Refining a minibinder against a TlpA family disulfide reductase

The target is a TlpA family protein disulfide reductase from Pseudaminobacter arsenicus.

Target sequence: MVVCRHWLKPMAAALLLVSGATAAFSAELARWTGEPKPPLHLESLYHGRVSLDDHKGRAVLVHFFATWCEPCVEEMASLERLAVRRQGDELSILAIDVGEVDARVRNFFKRNPASFPVLLDRDRAVIKAWQVKALPSSFILDSNLVPVLFVERDVDWDDPSVNSALDELIKTLPRDDRRDVDKREADENDKPT

Starting binder sequence: MYDPKIEKEIEKLIKKTKKLLKNATPKEKKKLKQFLDFFKFMKKLYKEYKKLGPTEEVLKRFKRAKKVTLETKEEFEELLEEIKKENQ

Predicted starting complex, target first:
Amino acid sequence: MVVCRHWLKPMAAALLLVSGATAAFSAELARWTGEPKPPLHLESLYHGRVSLDDHKGRAVLVHFFATWCEPCVEEMASLERLAVRRQGDELSILAIDVGEVDARVRNFFKRNPASFPVLLDRDRAVIKAWQVKALPSSFILDSNLVPVLFVERDVDWDDPSVNSALDELIKTLPRDDRRDVDKREADENDKPT
Amino acid sequence: MYDPKIEKEIEKLIKKTKKLLKNATPKEKKKLKQFLDFFKFMKKLYKEYKKLGPTEEVLKRFKRAKKVTLETKEEFEELLEEIKKENQ
């Protein structure tokens, strides 16, 4: 049932239950093998206009949600804990509220403060362009904004296997001139990138 | 189980929003269209939940959808008071 406004056919609820199509060894995050995702550029509740391109150079978690979506709300606490743990880290979190009234979203976050930006996909153009069919859905982008991991259901962002997948991705990203963290003694003298 | 009164309430909200849009200023139309779109979406959402039947999970989803609808109705009523005040 977690569906954007582009519902067709007898979505007979069964659509909600299809969102659990993850596989294999990465428990809740699957590898993205589809097409690149288009840019996004949205107004946010508290951070002005936010562009995905402004986050190039960092890993980016793009998270689609809505306040009427029960699993989205249940997931929010672990997502906030992830944001706090990774504050100042090489991970940006952008939460995209889908098709709700501005006042509603503002009042929700007054009662449920979040440390990550909340962007407003008011007309659902972004969720449609990203071809997202279920809420919640998350995409992990590399430093070039290329999707590498995704999930089409709620996630416990405290889960060790989820965090191991994030750590592995972040280790493979290029670094700024502040250098490689793992080479603390040699970092200042080694200038590969 | 689900509360059938909420669906009737959403229908009333949709009709009222459409009526207000007929004479709304451009600024008022922008906000009223958000509410209309949202209430129409919630109407569809309730219909889908009803098709699933009354499992514990579906009833939990009904409860949240009802909460959000009623809170959004309050925000809608605040907008109506602002419009009334500005038209004085």

All structures and binding outcomes here are predictions, with no experimental measurements behind them.

Following the binder replacement M42V, the complex is predicted to be far less stable. M42, on the binder's second helix, rests against target W68, whereas the shorter valine finds no steady partner. The binder shifts, and its F38 loses hold of target E100 and V101, which suggests that reach at this position helps seat its neighbours. The starting design remains the incumbent, the best design so far and the basis for the next variant.

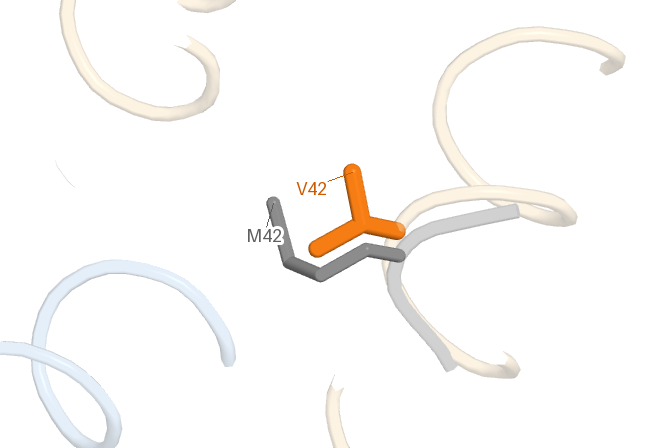
M42V, with the old side chain in gray and the new in orange; target residues, blue in other close-ups, are too distant to be drawn. The close-ups each come from a single predicted structure, whose polar contacts are dashed; the text counts only contacts that most of the models share.

According to the prediction, the variant with L52R, R61S, V68E and E71D binds far worse than the incumbent. It has no reliable pose, so only the old contacts offer clues. On the binder's third helix, V68 lies against target W68 and R104, and binder E71 forms salt bridges with target R104 and R111. Burying a charge beside the tryptophan and shortening the acid could both be costly.

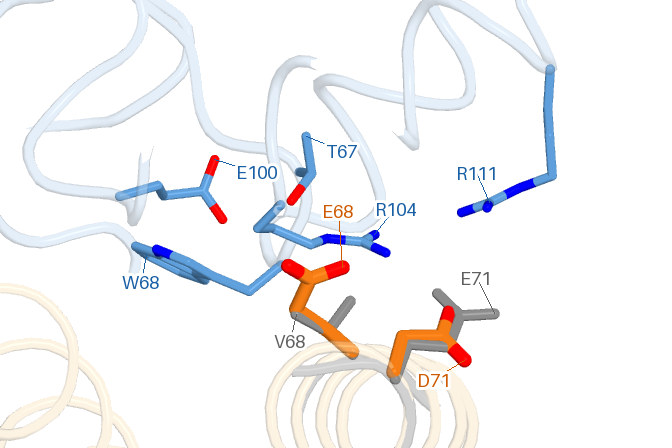
V68E and E71D, overlaid on the incumbent's pose beside target W68, R104 and R111.

In this model, Q34N appears to leave the binder much worse at binding. Binder Q34 touches target V101 and hydrogen-bonds to both the backbone and side chain of target D102. Asparagine keeps the amide but is a carbon shorter, and the variant cannot be placed with confidence. These bonds probably depend on precise reach.

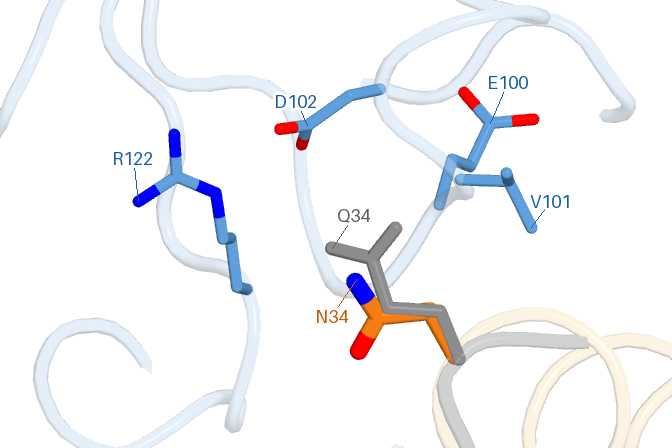
Q34N, overlaid on the incumbent's pose beside target V101 and D102.

Applied together, L52W, V68E, T72A and E75I yield a far looser predicted binder. Its position on the target is uncertain. Binder E75 lies along target A103 and R104, hydrogen-bonding to the R104 backbone and to N107, which isoleucine's side chain cannot do. However, V68E is present again, so those bonds cannot be singled out.

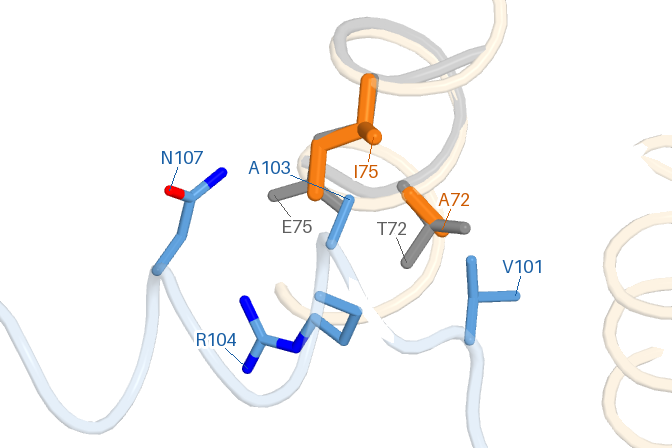
E75I and T72A, overlaid on the incumbent's pose beside target V101, A103, R104 and N107.

Judged against the incumbent, the combination of F41I, L45A, E48W and E71M confers greatly diminished predicted binding. No dependable pose emerges. Binder F41 and L45 both cover target W68, and smaller side chains would likely leave its broad ring more exposed. Methionine also removes the charge that pairs binder E71 with the target's arginines.

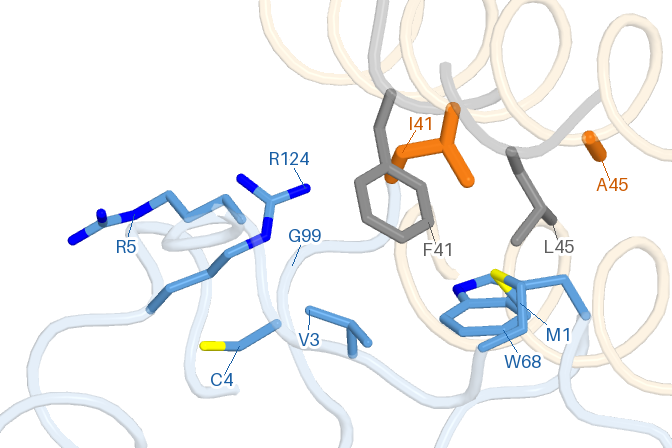
F41I and L45A, overlaid on the incumbent's pose beside target W68, G99 and R124.

Following Q34E, R61Q, R64K and E75R, the modelled complex is far less stable. Its geometry is unresolved. In the incumbent, binder R64 hydrogen-bonds to the backbone of target T67, lies across target W68, E70 and V73, and forms a salt bridge with that glutamate. Lysine may not reproduce this network, while E75R brings a positive charge toward target R104.

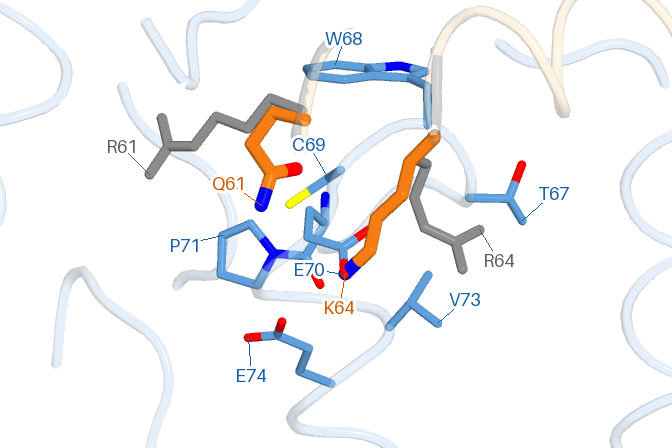
R64K and R61Q, overlaid on the incumbent's pose beside target T67, W68, E70, P71 and V73.

According to the prediction, the F38Y variant binds better than the incumbent. Tyrosine preserves the ring's contacts with target E100 and V101, adds packing against target W68 and hydrogen-bonds to E100. A ring tipped with a hydroxyl seems to suit this mixture of nonpolar and acidic surface. The pose also adjusts: binder E75 trades its bond to the backbone of target R104 for a salt bridge, binder R64 moves away from that arginine's like charge, and binder K60 stops packing against target E70. This variant becomes the incumbent.

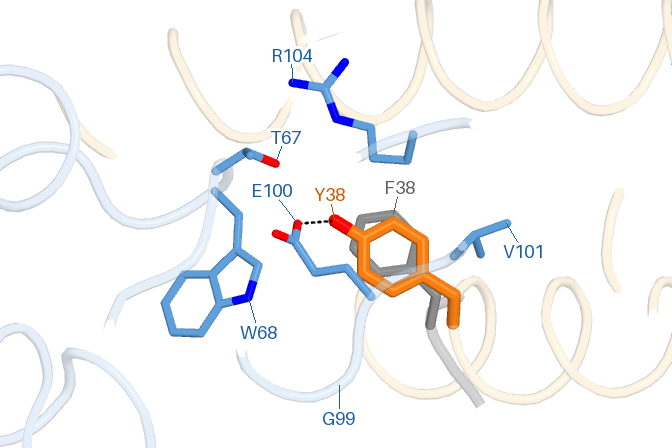
F38Y with target W68, E100 and V101.

In this model, Y38L, K44Y, Y49E and R64E appear to leave the binder much worse at binding. The model settles on no clear arrangement. Leucine lacks the ring and hydroxyl of binder Y38, and reversing the charge of binder R64 would set an acid against target E70. Either could contribute.

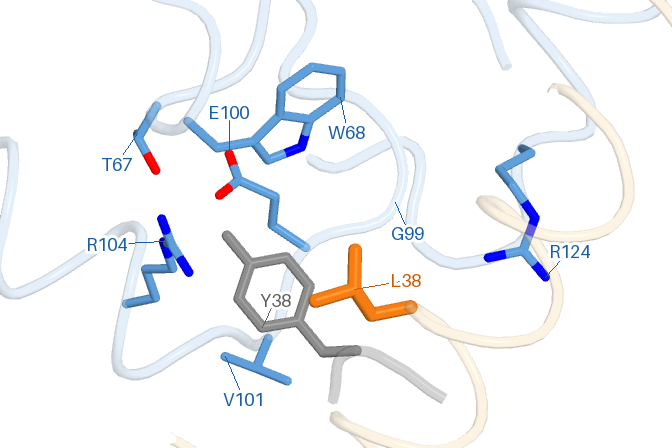
Y38L with target W68, E100 and V101.

Applied together, D37N, M42Q, L45V and E75L yield a tighter predicted binder. Binder D37 has no steady contact in the incumbent, but N37 hydrogen-bonds to the backbone of target R122. Binder M42 by now only grazes target W68, whereas Q42 both packs against it and hydrogen-bonds to it. Binder V45 still touches that tryptophan, and binder L75 stays against target A103 and R104 while giving up the glutamate's polar bonds.

Elsewhere, binder F41 gains contact with target R124, and binder K60 with target E70. Less favorably, binder Y38 loses most of its grip and binder R64 again approaches target R104. The new amide bonds plausibly outweigh the losses, though no single replacement can take the credit. All four are carried forward with F38Y.

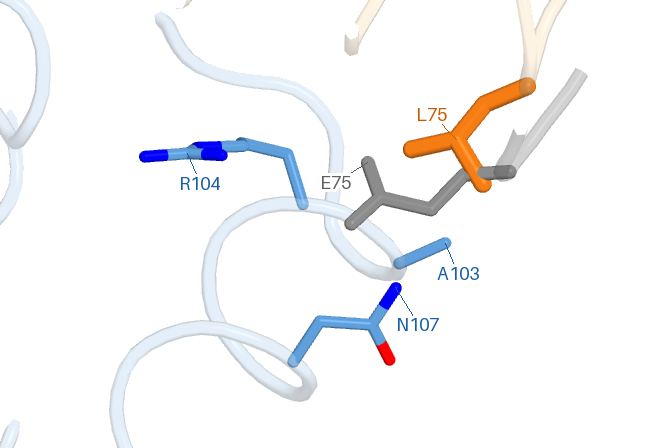
E75L with target A103, R104 and N107.

Judged against this incumbent, the set N37G, Y38R, Q42E and E71I confers sharply diminished predicted binding. No trustworthy pose is found. The variant removes the amides that bond to target R122 and W68, along with the salt bridge to target R104. Glycine may also loosen the binder's second helix.

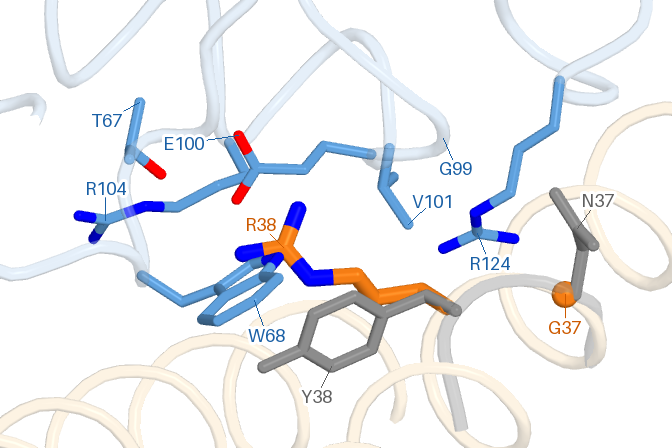
Y38R and N37G, overlaid on the incumbent's pose beside target W68, E100, V101 and R124.

Following E71L alone, the complex is expected to be far less stable. Leucine cannot replace the salt bridge from binder E71 to target R104, and the binder no longer docks convincingly. Because nothing else changes, this is more direct evidence that the charge pair matters.

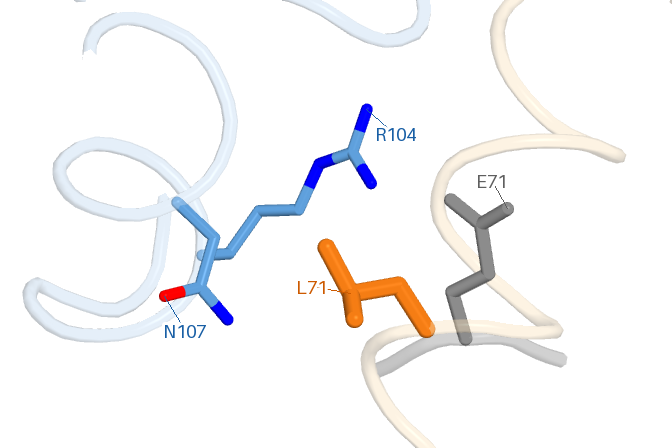
E71L, overlaid on the incumbent's pose beside target R104 and N107.

According to the prediction, the variant with F35W, N37E, R64F and T72W binds far worse than the incumbent. Binder W35 still meets target V101, and binder F64 still covers target W68, E70 and V73, but the bonds to the target backbone at T67 and R122 disappear. Binder W72 finds no steady partner. In the shifted pose, binder Q42 loses its hydrogen bond and binder V68 and L75 lose some packing. Binder Y38 recovers its earlier contacts, evidently without compensating.

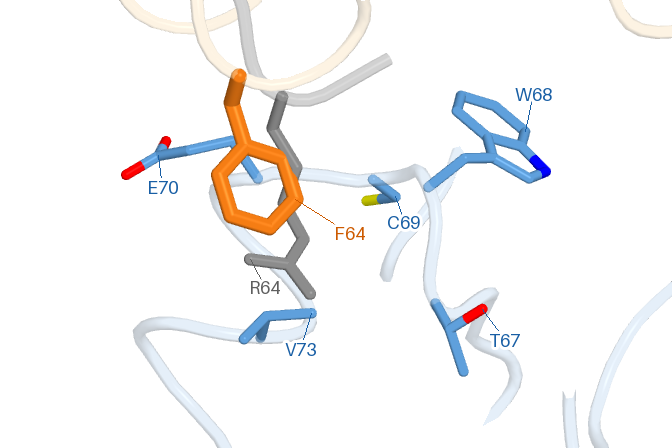
R64F with target T67, W68, E70 and V73, the old binder overlaid on the new pose.

In this model, N37F, Q42D, A65Q and E71D appear to leave the binder far worse at binding. It adopts a different pose, with binder F37 against a patch around target V148, L149 and L169, and binder D42 paired with target R31. Binder Q65 and D71 make no lasting contact. New contacts need not mean progress when they come at the cost of the original ones.

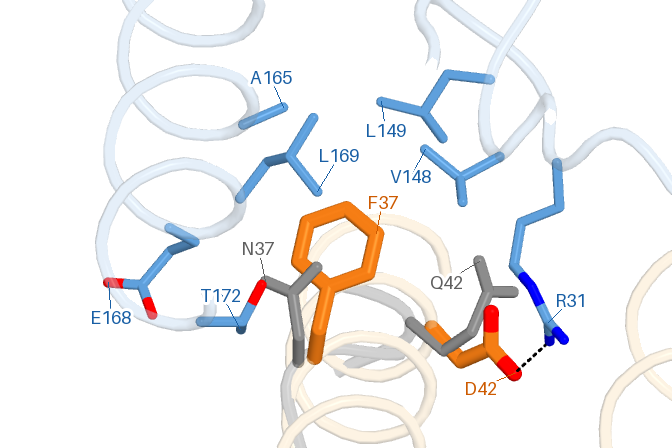
N37F and Q42D with target R31, V148, L149 and L169, the old binder overlaid on the new pose.

Q42L, applied to the incumbent, yields a looser predicted binder. Leucine keeps neither the packing nor the hydrogen bond with target W68. Binder N37 also lets go of target R122, and binder R61 of target P71, although binder Y38 regains its contacts. This isolated replacement suggests that glutamine's shape and polar tip serve better here than a branched hydrocarbon.

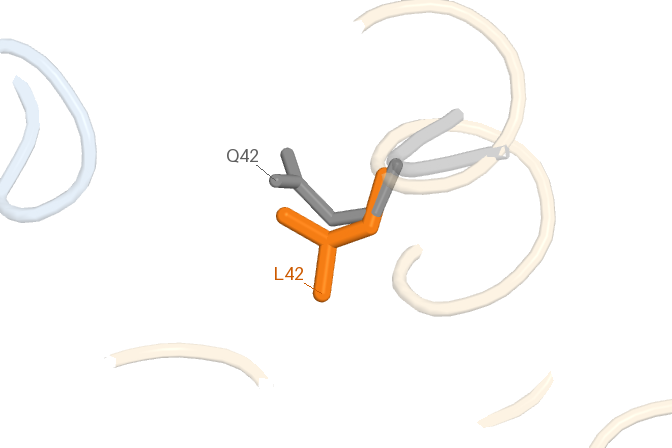
Q42L, the old binder overlaid on the new pose, with no target residue near enough to draw.

Judged against the incumbent, the combination of Y49F, R61Y, R64K and L75I confers much weaker predicted binding. Binder Y61 touches target C69 and P71, and binder I75 keeps leucine's partners. Binder K64, however, retains only the packing against target W68, and as the pose shifts, binder N37 loses its bond and binder K44 nears the like charge of target R124. Keeping a positive charge at binder position 64 may not be enough to replace arginine.

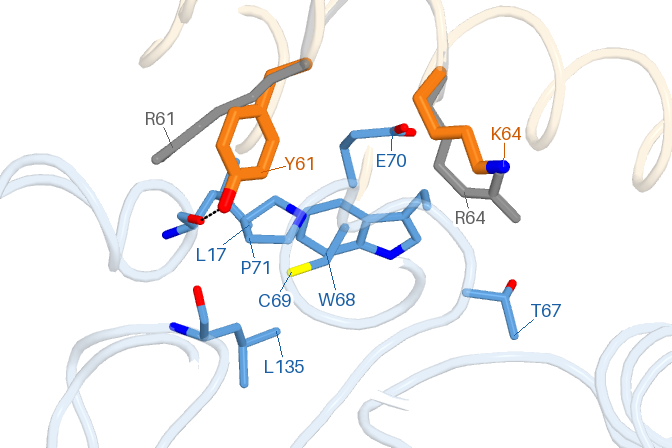
R64K and R61Y with target W68, C69, E70 and P71, the old binder overlaid on the new pose.

Following Y38F, K60Q, R64Q and L75I, the computed complex is far less stable. Binder Q60 loses lysine's salt bridge with target E74 and its packing against target E70. Binder Q64 touches target W68 and bonds to its backbone but no longer spans target E70 and V73, while binder I75 slips off target A103. The pose shifts, and binder N37, F41 and Q42 also lose contacts, so the damage seems spread over both helices.

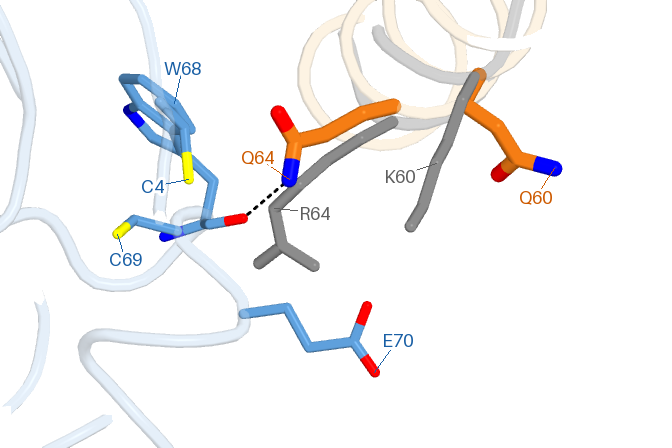
R64Q and K60Q with target W68, C69 and E70, the old binder overlaid on the new pose.

According to the prediction, the N37K variant binds far worse than the incumbent. It gives up the asparagine that bonds to the backbone of target R122 and has no well-defined pose. A long, positive side chain is probably unwelcome near target R122 and R124.

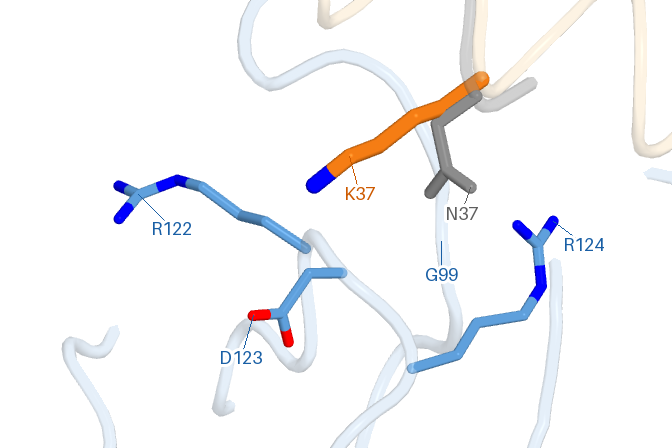
N37K, overlaid on the incumbent's pose beside target R122, D123 and R124.

In this model, F35H appears to leave the binder about as good at binding as before. Either ring rests against target V101, suggesting that this contact tolerates some polarity. The incumbent stays, with F35.

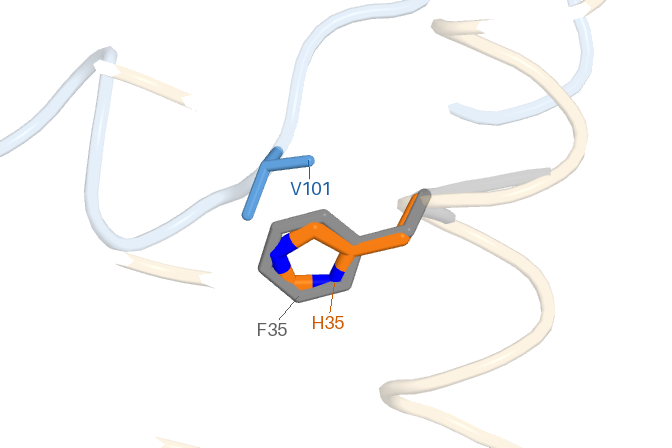
F35H with target V101.

The best design overall carries D37N, F38Y, M42Q, L45V and E75L. It is predicted to bind better than the starting design, and its interface is modelled with confidence.

Final binder sequence: MYDPKIEKEIEKLIKKTKKLLKNATPKEKKKLKQFLNYFKFQKKVYKEYKKLGPTEEVLKRFKRAKKVTLETKELFEELLEEIKKENQ

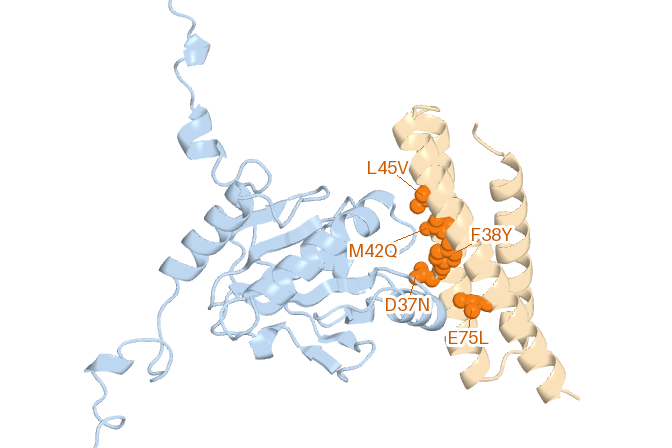
The final complex, with the target in pale blue, the binder in pale orange and the side chains that differ from the start as orange spheres.

The predictions favor a binder that surrounds target W68 from two helices. Binder F41, V45 and V68 supply nonpolar surface, and binder Q42 adds an amide that hydrogen-bonds to the tryptophan. Binder R64 lies across the same residue and reaches the target backbone at T67. Every variant that replaces this arginine fares far worse, though always with other replacements present.

Around that center, the predictions favor glutamine at binder position 34 to reach target D102, a small neutral amide at 37 for the backbone of target R122, and glutamate at 71 to pair with target R104. Binder position 35 accepts phenylalanine or histidine against target V101. Tyrosine beats phenylalanine at binder position 38 when tested alone, although its light contact in the final complex does not explain that preference. Binder K60 pairs with target E74, binder R61 touches target P71, and binder L75 covers target A103 and R104, but none of these is tested in isolation.

The predictions argue against shortening binder Q34, putting valine or leucine at 42, placing lysine at 37 or removing the charge at 71. With less certainty, they also disfavor acids at binder positions 42, 64 and 68. On this target, side-chain length and well-placed polar groups appear to matter alongside nonpolar packing, and each replacement is best judged by its effect on the whole interface.